Engineer: The target is phosphoribosyl-ATP pyrophosphatase from Pseudomonas savastanoi pv. phaseolicola: MTDTLSRLAEVLESRKDAAADSSYVASLYHKGLNKILEKLGEESIETIIAAKDAAVSGDCSDVIYETADLWFHSMVMLAALGQHPQAVLDELDRRFGLSGHAEKAARTAE

The starting nanobody, numbered sequentially like the target, is: QVQLVESGGGLAKPGGSLRLSCVATGTIRKISDMGWYRQAPGKDRELVAEIGKLRRTTYADSVKGRFTISRDDAKNAVYLQMSDLKSEDTAVYYCNIEAQLPNRPKIGFDDYWGQGTRVTVSS

A model of the two together, with the target as the first chain:
């Protein structure tokens, strides 16, 4: 996991015990999972709109901006459910490992 | 850089109506939730109503069926239509938006608050 994602995960965890009015993240934890999921859905739509705009204009700065908001809220969702973003990376690695392992096994069984 | 301009407060009789308005001015990259909070003397600030970008609304139980929140994204404005006013609605009402500004790197959103508009309900 990159240093940036690790540092963000630490910040998100530290805000679970913070006062609701002390940060945006703390307010989301106080409001609960359904509010977090609402925000995730909003950012998904904003990301789709930004991507369609970029396809016309050729400028991807907004799609990167909205994708960052989407990733951020998905990490808040994971933290609220007691999960760390490394668990998502581990699942992706498992899928790559299974694909690579199956390919290697087929070659060695020749 | 961002200013929230509230209007529409004042004196009302029980059973009366008021409409609060809040317009966000300045250079704003993105607005998420918009809402109204209130604070009566000697009490904590409480949520009155909130409206999300996709128009999902939340109301305090004490105002359900009497107050209606709406937003106009073209004007960066949020409104609170207050009907059937009661003495317990007497408070300072504060506009709130969650926003991101250009040229300020941010994770998440910051809250911006108006200075408040007083609503007094008395006979």
């Amino acid at each position: 996991m990159t240093d940036t994602l690790s540092r963000l995960a630490e910040v998100l965890e530290s805000r679970k015990d913070a006062a609701a009015d002390s940060s945006y993240v703390a307010s989301l934890y106080h409001k609960g999972l359904n509010k977090i999921l609402e925000k995730l859905g909003e950012e998904s739509i904003e990301t789709i709109i930004a991507a369609k705009d970029a396809a016309v204009s050729g400028d991807c700065s907004d799609v990167i901006y909205e994708t960052a908001d989407l990733w951020f809220h998905s990490m808040v969702m994971l933290a609220a459910l007691g999960q760390h973003p490394q668990a998502v990376l581990d699942e992706l690695d498992r899928r790559f490992g299974l694909s690579g392992h199956a390919e290697k096994a087929a070659r060695t069984a020749e | 850089q961002v200013q929230l301009v509230e209007s529409g407060g004042g004196l009302a009789k029980p059973g009366g109506s008021l409409r609060l308005s809040c317009v966000a001015t300045g250079t704003i990259r993105k607005i998420s939730d918009m809402g109204w909070y209130r604070q009566a003397p000697g009490k904590d600030r409480e949520l009155v109503a909130e409206i999300g970008k996709l128009r999902r609304t939340t109301y305090a139980d004490s105002v359900k069926g009497r107050f209606t929140i709406s937003r106009d994204d073209a004007k960066n404005a949020v409104y609170l239509q207050m009907s059937d006013l009661k003495s317990e609605d007497t408070a300072v009402y504060y506009c709130n938006i969650e926003a991101q500004l250009p040229n300020r790197p941010k994770i998440g959103f910051d809250d911006y608050w108006g200075q408040g508009t007083r609503v007094t309900v008395s006979s």

Analyst: Every structure and outcome here is a computed prediction, not a measurement.

Engineer: What does R29K+F109W do in the first trial?

Analyst: It gives a predicted loss. In the binder's CDR1, Lys29 still lies against the target's Tyr65 but lacks arginine's salt bridge to Asp62. In CDR3, Trp109 meets the target's Tyr24 as phenylalanine does. The binder's Glu50 and Lys53 also give up contacts, so the cost may extend beyond the swapped positions.

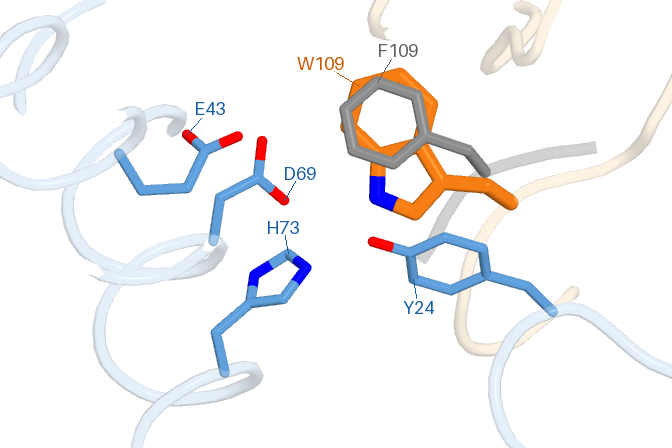
F109W is shown near the target's Tyr24, Glu43, Asp69 and His73, with the old side chain gray, the new one orange and target residues blue. Throughout, dashed lines are the polar contacts of just the one model drawn; only those that persist from model to model count as bonds in the text.

Engineer: What about R29L+K30F?

Analyst: The predicted loss is large, and the binder cannot be placed reliably. In the parent sequence, Arg29 pairs with the target's Asp62, and Lys30 with its Glu43, Glu66 and Asp69. Hydrophobic replacements would leave this acidic patch without those positive partners, a likely cause.

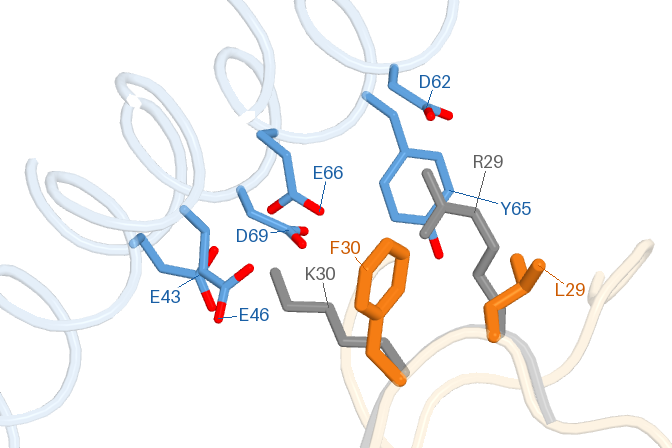
R29L+K30F is overlaid on the parent pose near the target's Glu43, Asp62, Tyr65, Glu66 and Asp69.

Engineer: How does R55G+I107L fare?

Analyst: It brings a predicted gain and becomes the parent sequence. Binder position 55, in CDR2, has no consistent target contact with either residue. In CDR3, Leu107 keeps isoleucine's contact with the target's Phe72 and also reaches Leu8. Better hydrophobic packing could help, as could glycine's backbone freedom, but the swaps are not separated.

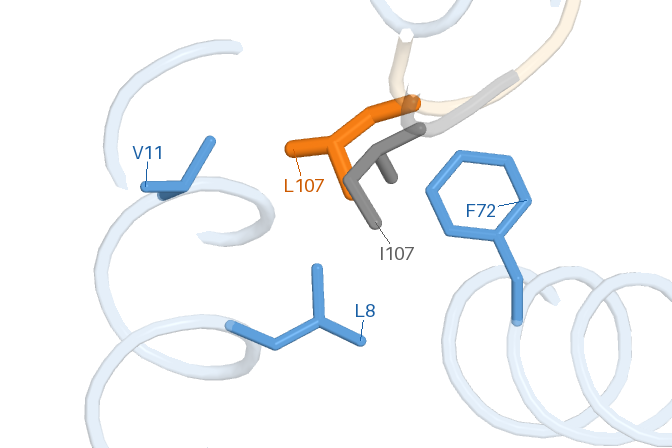
I107L is shown with the target's Leu8, Val11 and Phe72.

Engineer: And K30H+K53R+L107Y+F109D?

Analyst: A large predicted loss follows, with no trustworthy binding arrangement. Mostly neutral histidine replaces the binder's Lys30 in the acidic patch, and aspartate puts a charge where Phe109 rests on the target's Tyr24. The binder's Lys53 and Leu107 also give way to bulkier residues, so blame cannot be assigned.

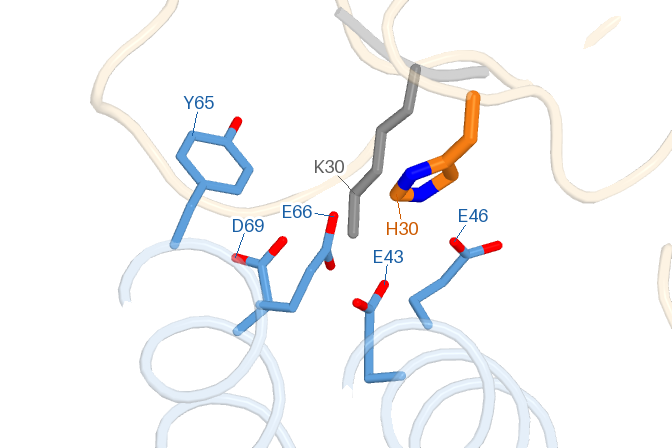
K30H is shown with the target's Glu43, Glu46, Tyr65, Glu66 and Asp69.

Engineer: What comes of D33T+G52A+L54I+R56F?

Analyst: That is a predicted loss. The binder's Asp33 forms salt bridges with the target's Lys35 and Lys39, whereas threonine offers only hydrogen bonds. In CDR2, Ala52 gains packing against the target's Glu38, but Phe56 only grazes that residue, losing arginine's salt bridge, and Ile54 misses the target's Ile45. Weaker charge pairing may outweigh the added packing.

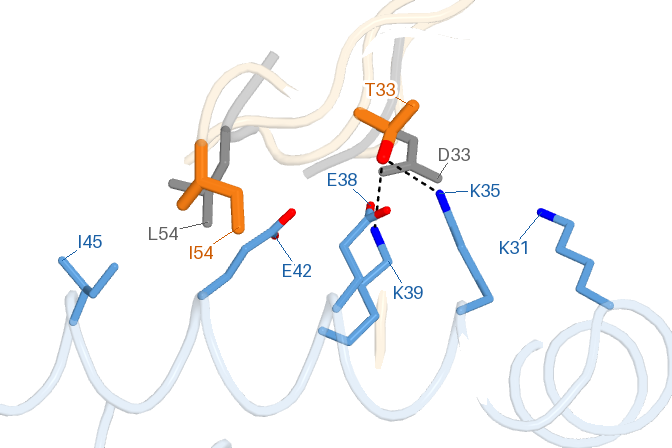
D33T and L54I are shown near the target's Lys35, Glu38, Lys39, Glu42 and Ile45.

Engineer: What happens with R29N+K30R?

Analyst: The pair produces a predicted loss. The binder's Arg30 preserves lysine's salt bridges and adds packing on the target's Tyr65. The short, neutral Asn29 loses the target's Asp62 and hardly reaches Tyr65, making it the likelier culprit.

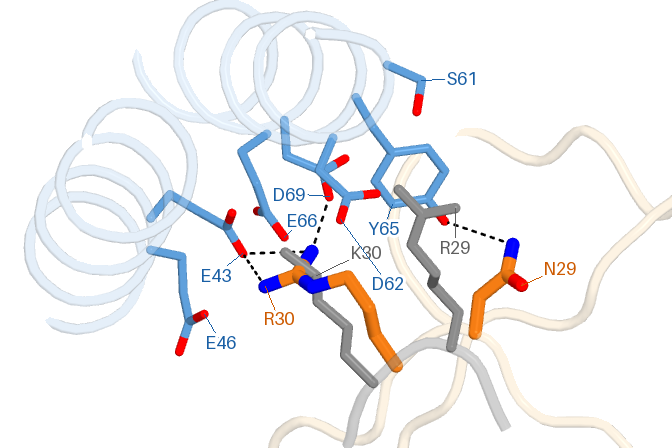
R29N+K30R is shown near the target's Glu43, Asp62, Tyr65, Glu66 and Asp69.

Engineer: How about S32T+D33N+G52V+L107K?

Analyst: This trial shows a large predicted loss, and the binder's placement is uncertain. Asn33 removes the charge facing the target's Lys35 and Lys39, while Thr32 retains a hydroxyl. Val52 adds bulk near the target's Glu38 and Glu42, and Lys107 brings charge to a site on its Leu8 and Phe72. Several of these could contribute.

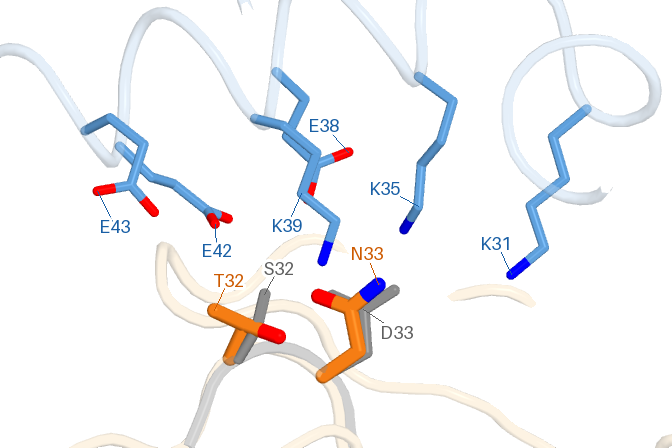
S32T and D33N are overlaid on the parent pose near the target's Lys35, Glu38, Lys39 and Glu42.

Engineer: Where does D33F+G108S land?

Analyst: It comes out as a predicted loss. The binder's Phe33 lies against the target's Lys35, Glu38 and Lys39 but cannot form aspartate's salt bridges. Ser108 makes firmer contact with the target's Tyr24 than glycine does, while the binder's Glu50 and Gln100 lose links to the target's Lys31 and Asp69, respectively. Packing seems a poor substitute for these polar interactions.

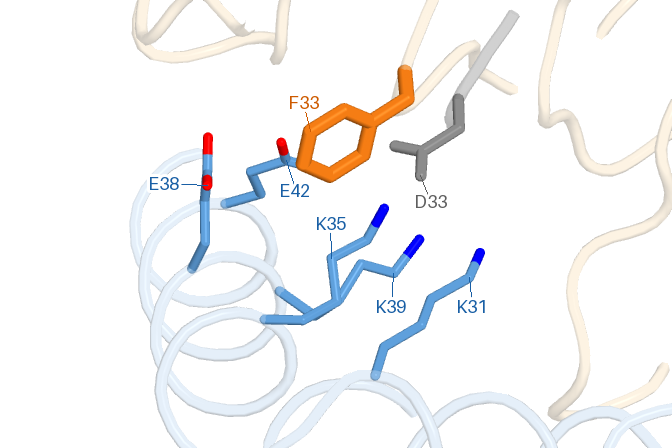
D33F is shown with the target's Lys31, Lys35, Glu38, Lys39 and Glu42.

Engineer: What is the result of L54F+E98Q?

Analyst: A predicted gain makes this the parent sequence. The binder's Phe54 keeps leucine's contacts with the target's Glu42 and Ile45 and extends to Glu46. In CDR3, Gln98 gives up glutamate's salt bridges to the target's Lys31 and Lys39 and rests against Tyr24. Those bridges are evidently dispensable here, though either swap could supply the gain.

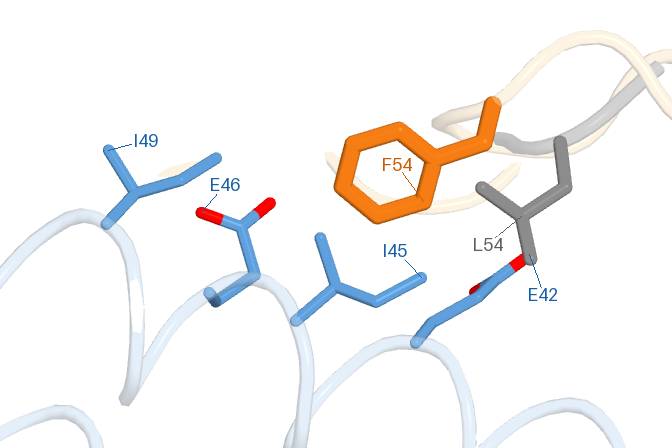
L54F is shown with the target's Glu42, Ile45, Glu46 and Ile49.

Engineer: And S32T+F54L?

Analyst: The prediction is essentially unchanged, so the parent sequence stays. In CDR1, Thr32 hydrogen-bonds to the target's Lys39 just as serine does. The binder's Leu54 touches only the target's Glu42, with no apparent cost. That hints that E98Q matters more than the aromatic ring in the preceding gain.

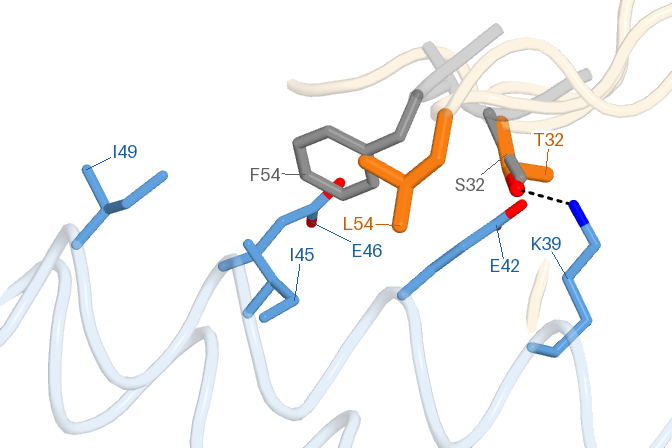
S32T+F54L is shown with the target's Lys39, Glu42, Ile45, Glu46 and Ile49.

Engineer: What does S32T+F54L+Q100R+L107I give?

Analyst: It yields a predicted gain, and all these swaps enter the parent sequence. In CDR3, Arg100 keeps glutamine's packing and hydrogen bond with the target's Tyr65 and turns a hydrogen bond with Asp69 into a salt bridge. Ile107 holds the target's Leu8 and Phe72 but loses Val11. Since S32T+F54L alone is neutral, the CDR3 swaps probably account for the gain, with the new charge pair the more plausible reason.

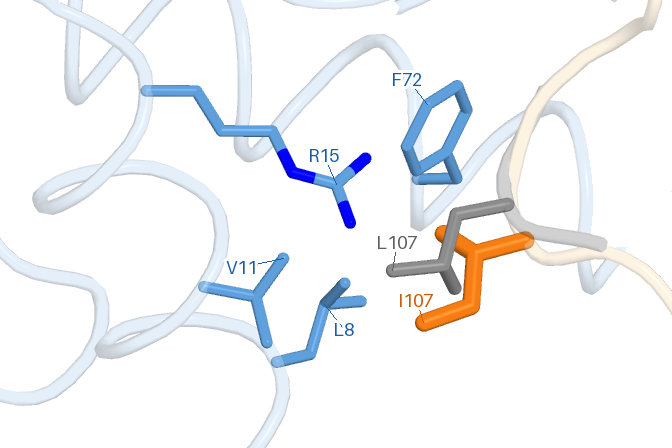
L107I is shown with the target's Leu8, Val11, Arg15 and Phe72.

Engineer: What about K30A+R100Y+I107Q+F109R?

Analyst: The result is a large predicted loss, without a dependable model of the complex. The binder loses the positive charges of Lys30 and Arg100, which both pair with the target's Asp69. Polar residues also replace Ile107 and Phe109 at the target's Leu8, Phe72 and Tyr24. Charge pairing and hydrophobic packing probably suffer together.

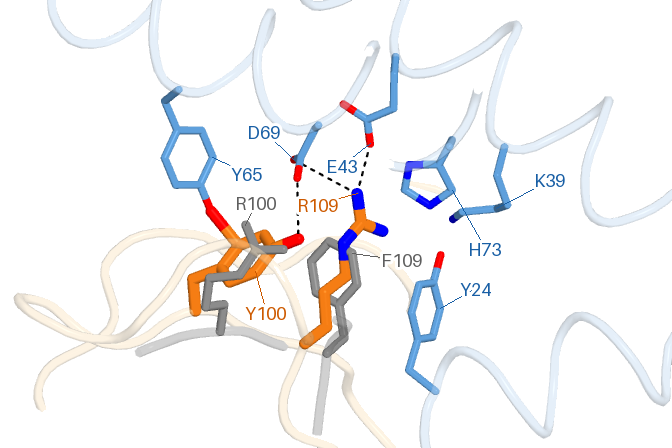
R100Y and F109R are shown near the target's Tyr24, Tyr65, Asp69 and His73.

Engineer: How does T32S+D33I+I107G+G108E do?

Analyst: It suffers a large predicted loss, leaving the binder's position unresolved. Serine at binder position 32 is already tolerated, but Ile33 cannot pair with the target's lysines. Gly107 has no side chain for the target's Leu8 and Phe72, and Glu108 adds charge near its Tyr24 and Phe72. Any of these latter swaps could be responsible.

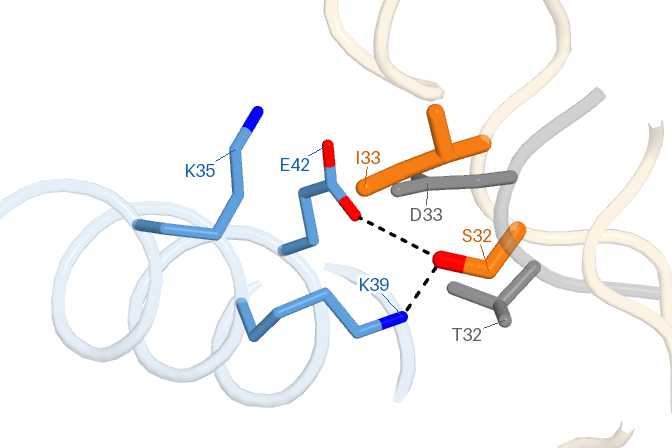
T32S and D33I are shown with the target's Lys35, Lys39 and Glu42.

Engineer: And T32S+R56T?

Analyst: There is no clear predicted change, and neither swap is kept. The binder's Ser32 maintains the hydrogen bond to the target's Lys39. Arg56 only packs against the target's Glu38 in this parent sequence, and threonine does likewise, so a positive charge seems unnecessary there.

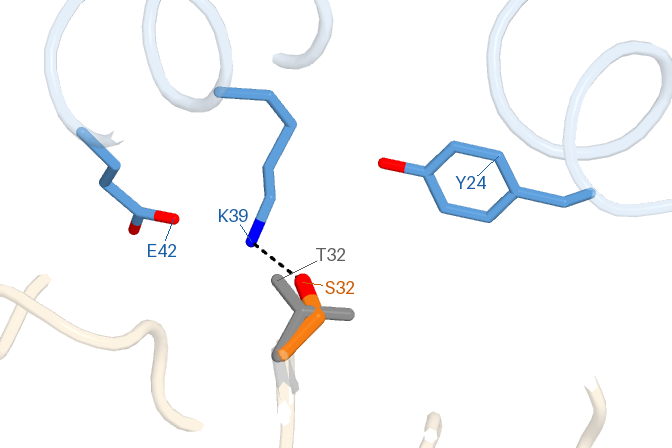
T32S is shown with the target's Tyr24, Lys39 and Glu42.

Engineer: What follows from R29V+F109S?

Analyst: A large predicted loss. The binder's Val29 still touches the target's Tyr65 but forfeits the Asp62 salt bridge. Ser109 still meets the target's Tyr24, though with far less nonpolar surface than phenylalanine. The binder's Lys30 and Lys53 also lose some packing. Both swaps plausibly cost something.

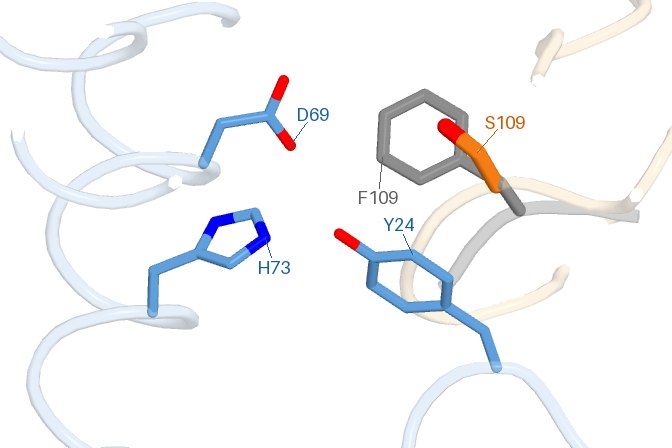
F109S is shown with the target's Tyr24, Asp69 and His73.

Engineer: How does E50Y+F109L compare?

Analyst: It registers a predicted loss. In CDR2, Glu50 forms salt bridges with the target's Lys31 and Lys35, while tyrosine manages only a hydrogen bond to Lys35. The binder's Leu109 stays against the target's Tyr24 but lacks a ring. Either the missing charge or the smaller packing surface could explain it.

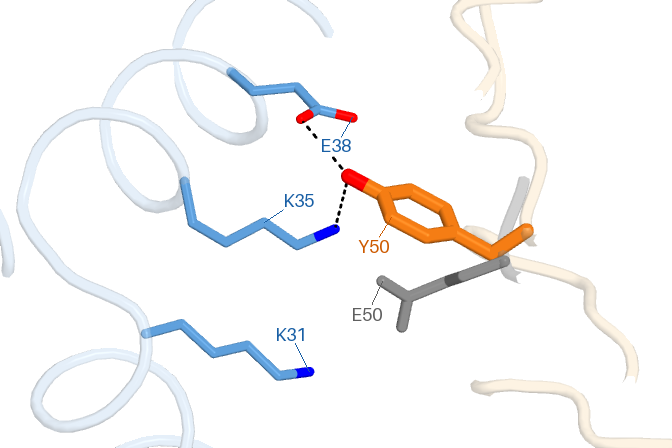
E50Y is shown with the target's Lys31, Lys35 and Glu38.

Engineer: What about I107L+F109Y?

Analyst: The prediction holds level, and the parent sequence stands. The binder's Leu107 covers the target's Leu8 and Phe72 as isoleucine does. Tyr109 keeps a ring against the target's Tyr24 and adds a hydrogen bond to Glu43, without evident benefit. Leucine and isoleucine look interchangeable here, which further points to Q100R for the earlier gain.

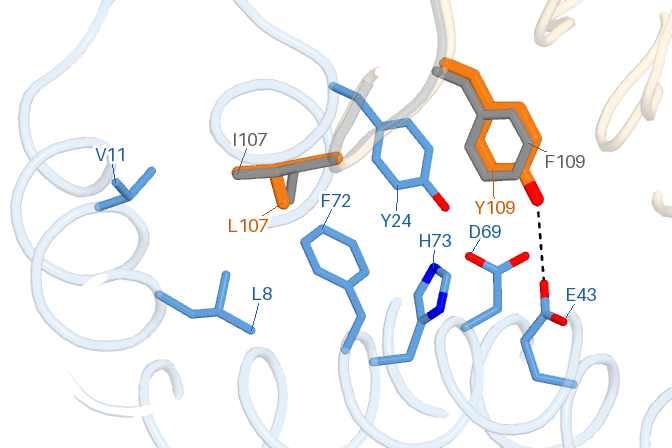
I107L+F109Y is shown near the target's Leu8, Tyr24, Glu43 and Phe72.

Engineer: And K53S+L54Y?

Analyst: Neither a predicted gain nor a loss emerges, so these swaps are not carried forward. The binder's Ser53 loses lysine's packing but keeps the backbone hydrogen bond to the target's Glu42, which needs no particular side chain. Tyr54 retains leucine's contacts and adds packing and a hydrogen bond with the target's Glu46. The effects may be small or may cancel.

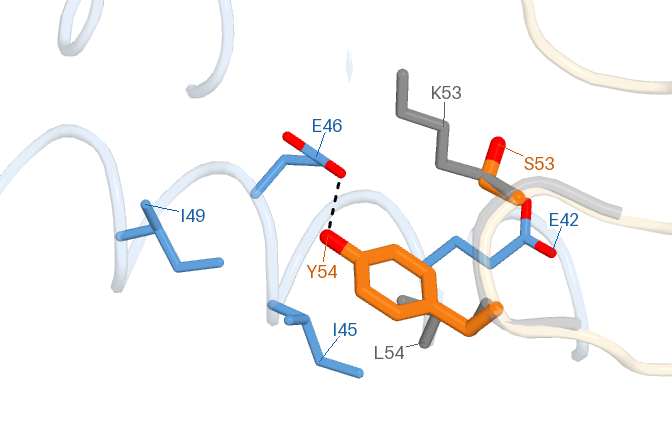
K53S+L54Y is shown with the target's Glu42, Ile45, Glu46 and Ile49.

Engineer: What does R29F+K30R+D33W+I107L do?

Analyst: It leads to a large predicted loss. The binder's Phe29 keeps the target's Tyr65 but loses Asp62, and Arg30 now pairs only with the target's Glu66. Trp33 trades its salt bridges for packing on the target's Leu28, Lys35 and Lys39 and a hydrogen bond to Glu42. Leu107 preserves isoleucine's contacts, so the lost charge pairs in CDR1 are the likely cause.

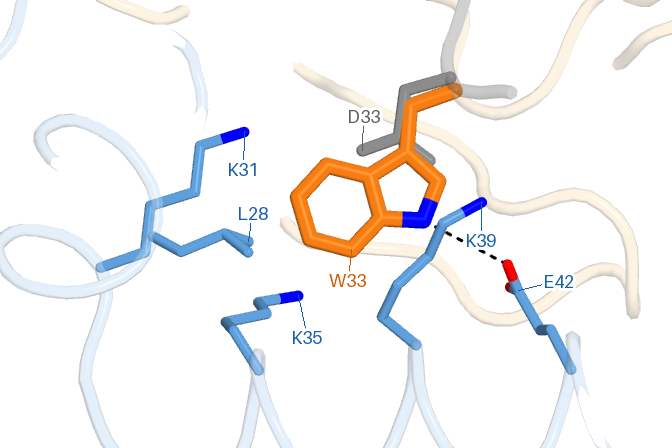
D33W is shown with the target's Leu28, Lys31, Lys35, Lys39 and Glu42.

Engineer: Which design is best overall?

Analyst: The parent sequence formed by S32T+F54L+Q100R+L107I, with a confidently modelled interface and a large predicted gain over the start. Positions 54 and 107 are back to their starting residues, leaving S32T+R55G+E98Q+Q100R as the net change.

Its sequence is: QVQLVESGGGLAKPGGSLRLSCVATGTIRKITDMGWYRQAPGKDRELVAEIGKLGRTTYADSVKGRFTISRDDAKNAVYLQMSDLKSEDTAVYYCNIQARLPNRPKIGFDDYWGQGTRVTVSS

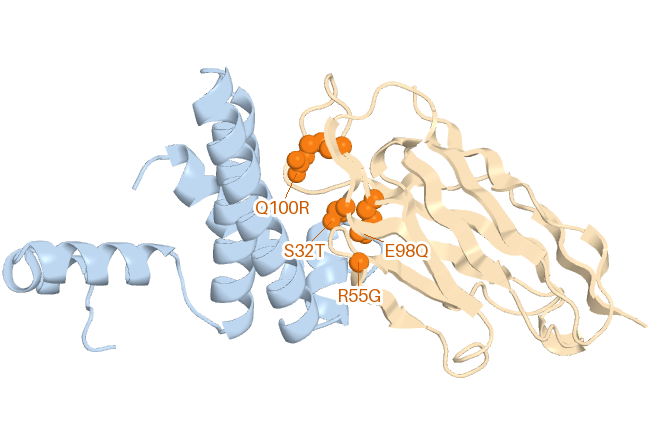
The final complex is shown with the target pale blue, the binder pale orange and side chains that differ from the start as orange spheres.

Engineer: What does this target want from a binder?

Analyst: The predictions favor matched charges along its helices, plus hydrophobic packing from CDR3. The binder's Arg29, Lys30 and Arg100 supply long, positive side chains for the target's acidic patch of Glu43, Asp62, Glu66 and Asp69, while lying against Tyr65. The binder's Asp33 and Glu50 supply negative charge for the target's Lys31, Lys35 and Lys39. Neutral glutamine serves at binder position 98, so not every possible salt bridge is needed.

The favored packing uses isoleucine or leucine at binder position 107, against the target's Leu8 and Phe72, and phenylalanine or tyrosine at 109, against its Tyr24. Serine or threonine suits binder position 32, and positions 53, 54 and 56 allow some variety.

The predictions disfavor replacing the binder's Arg29, Asp33 or Glu50, removing the positive charge at 30, or putting small or charged residues at 107 and 109. Because every trial combines swaps, these preferences are inferred from patterns and are not established for any single position.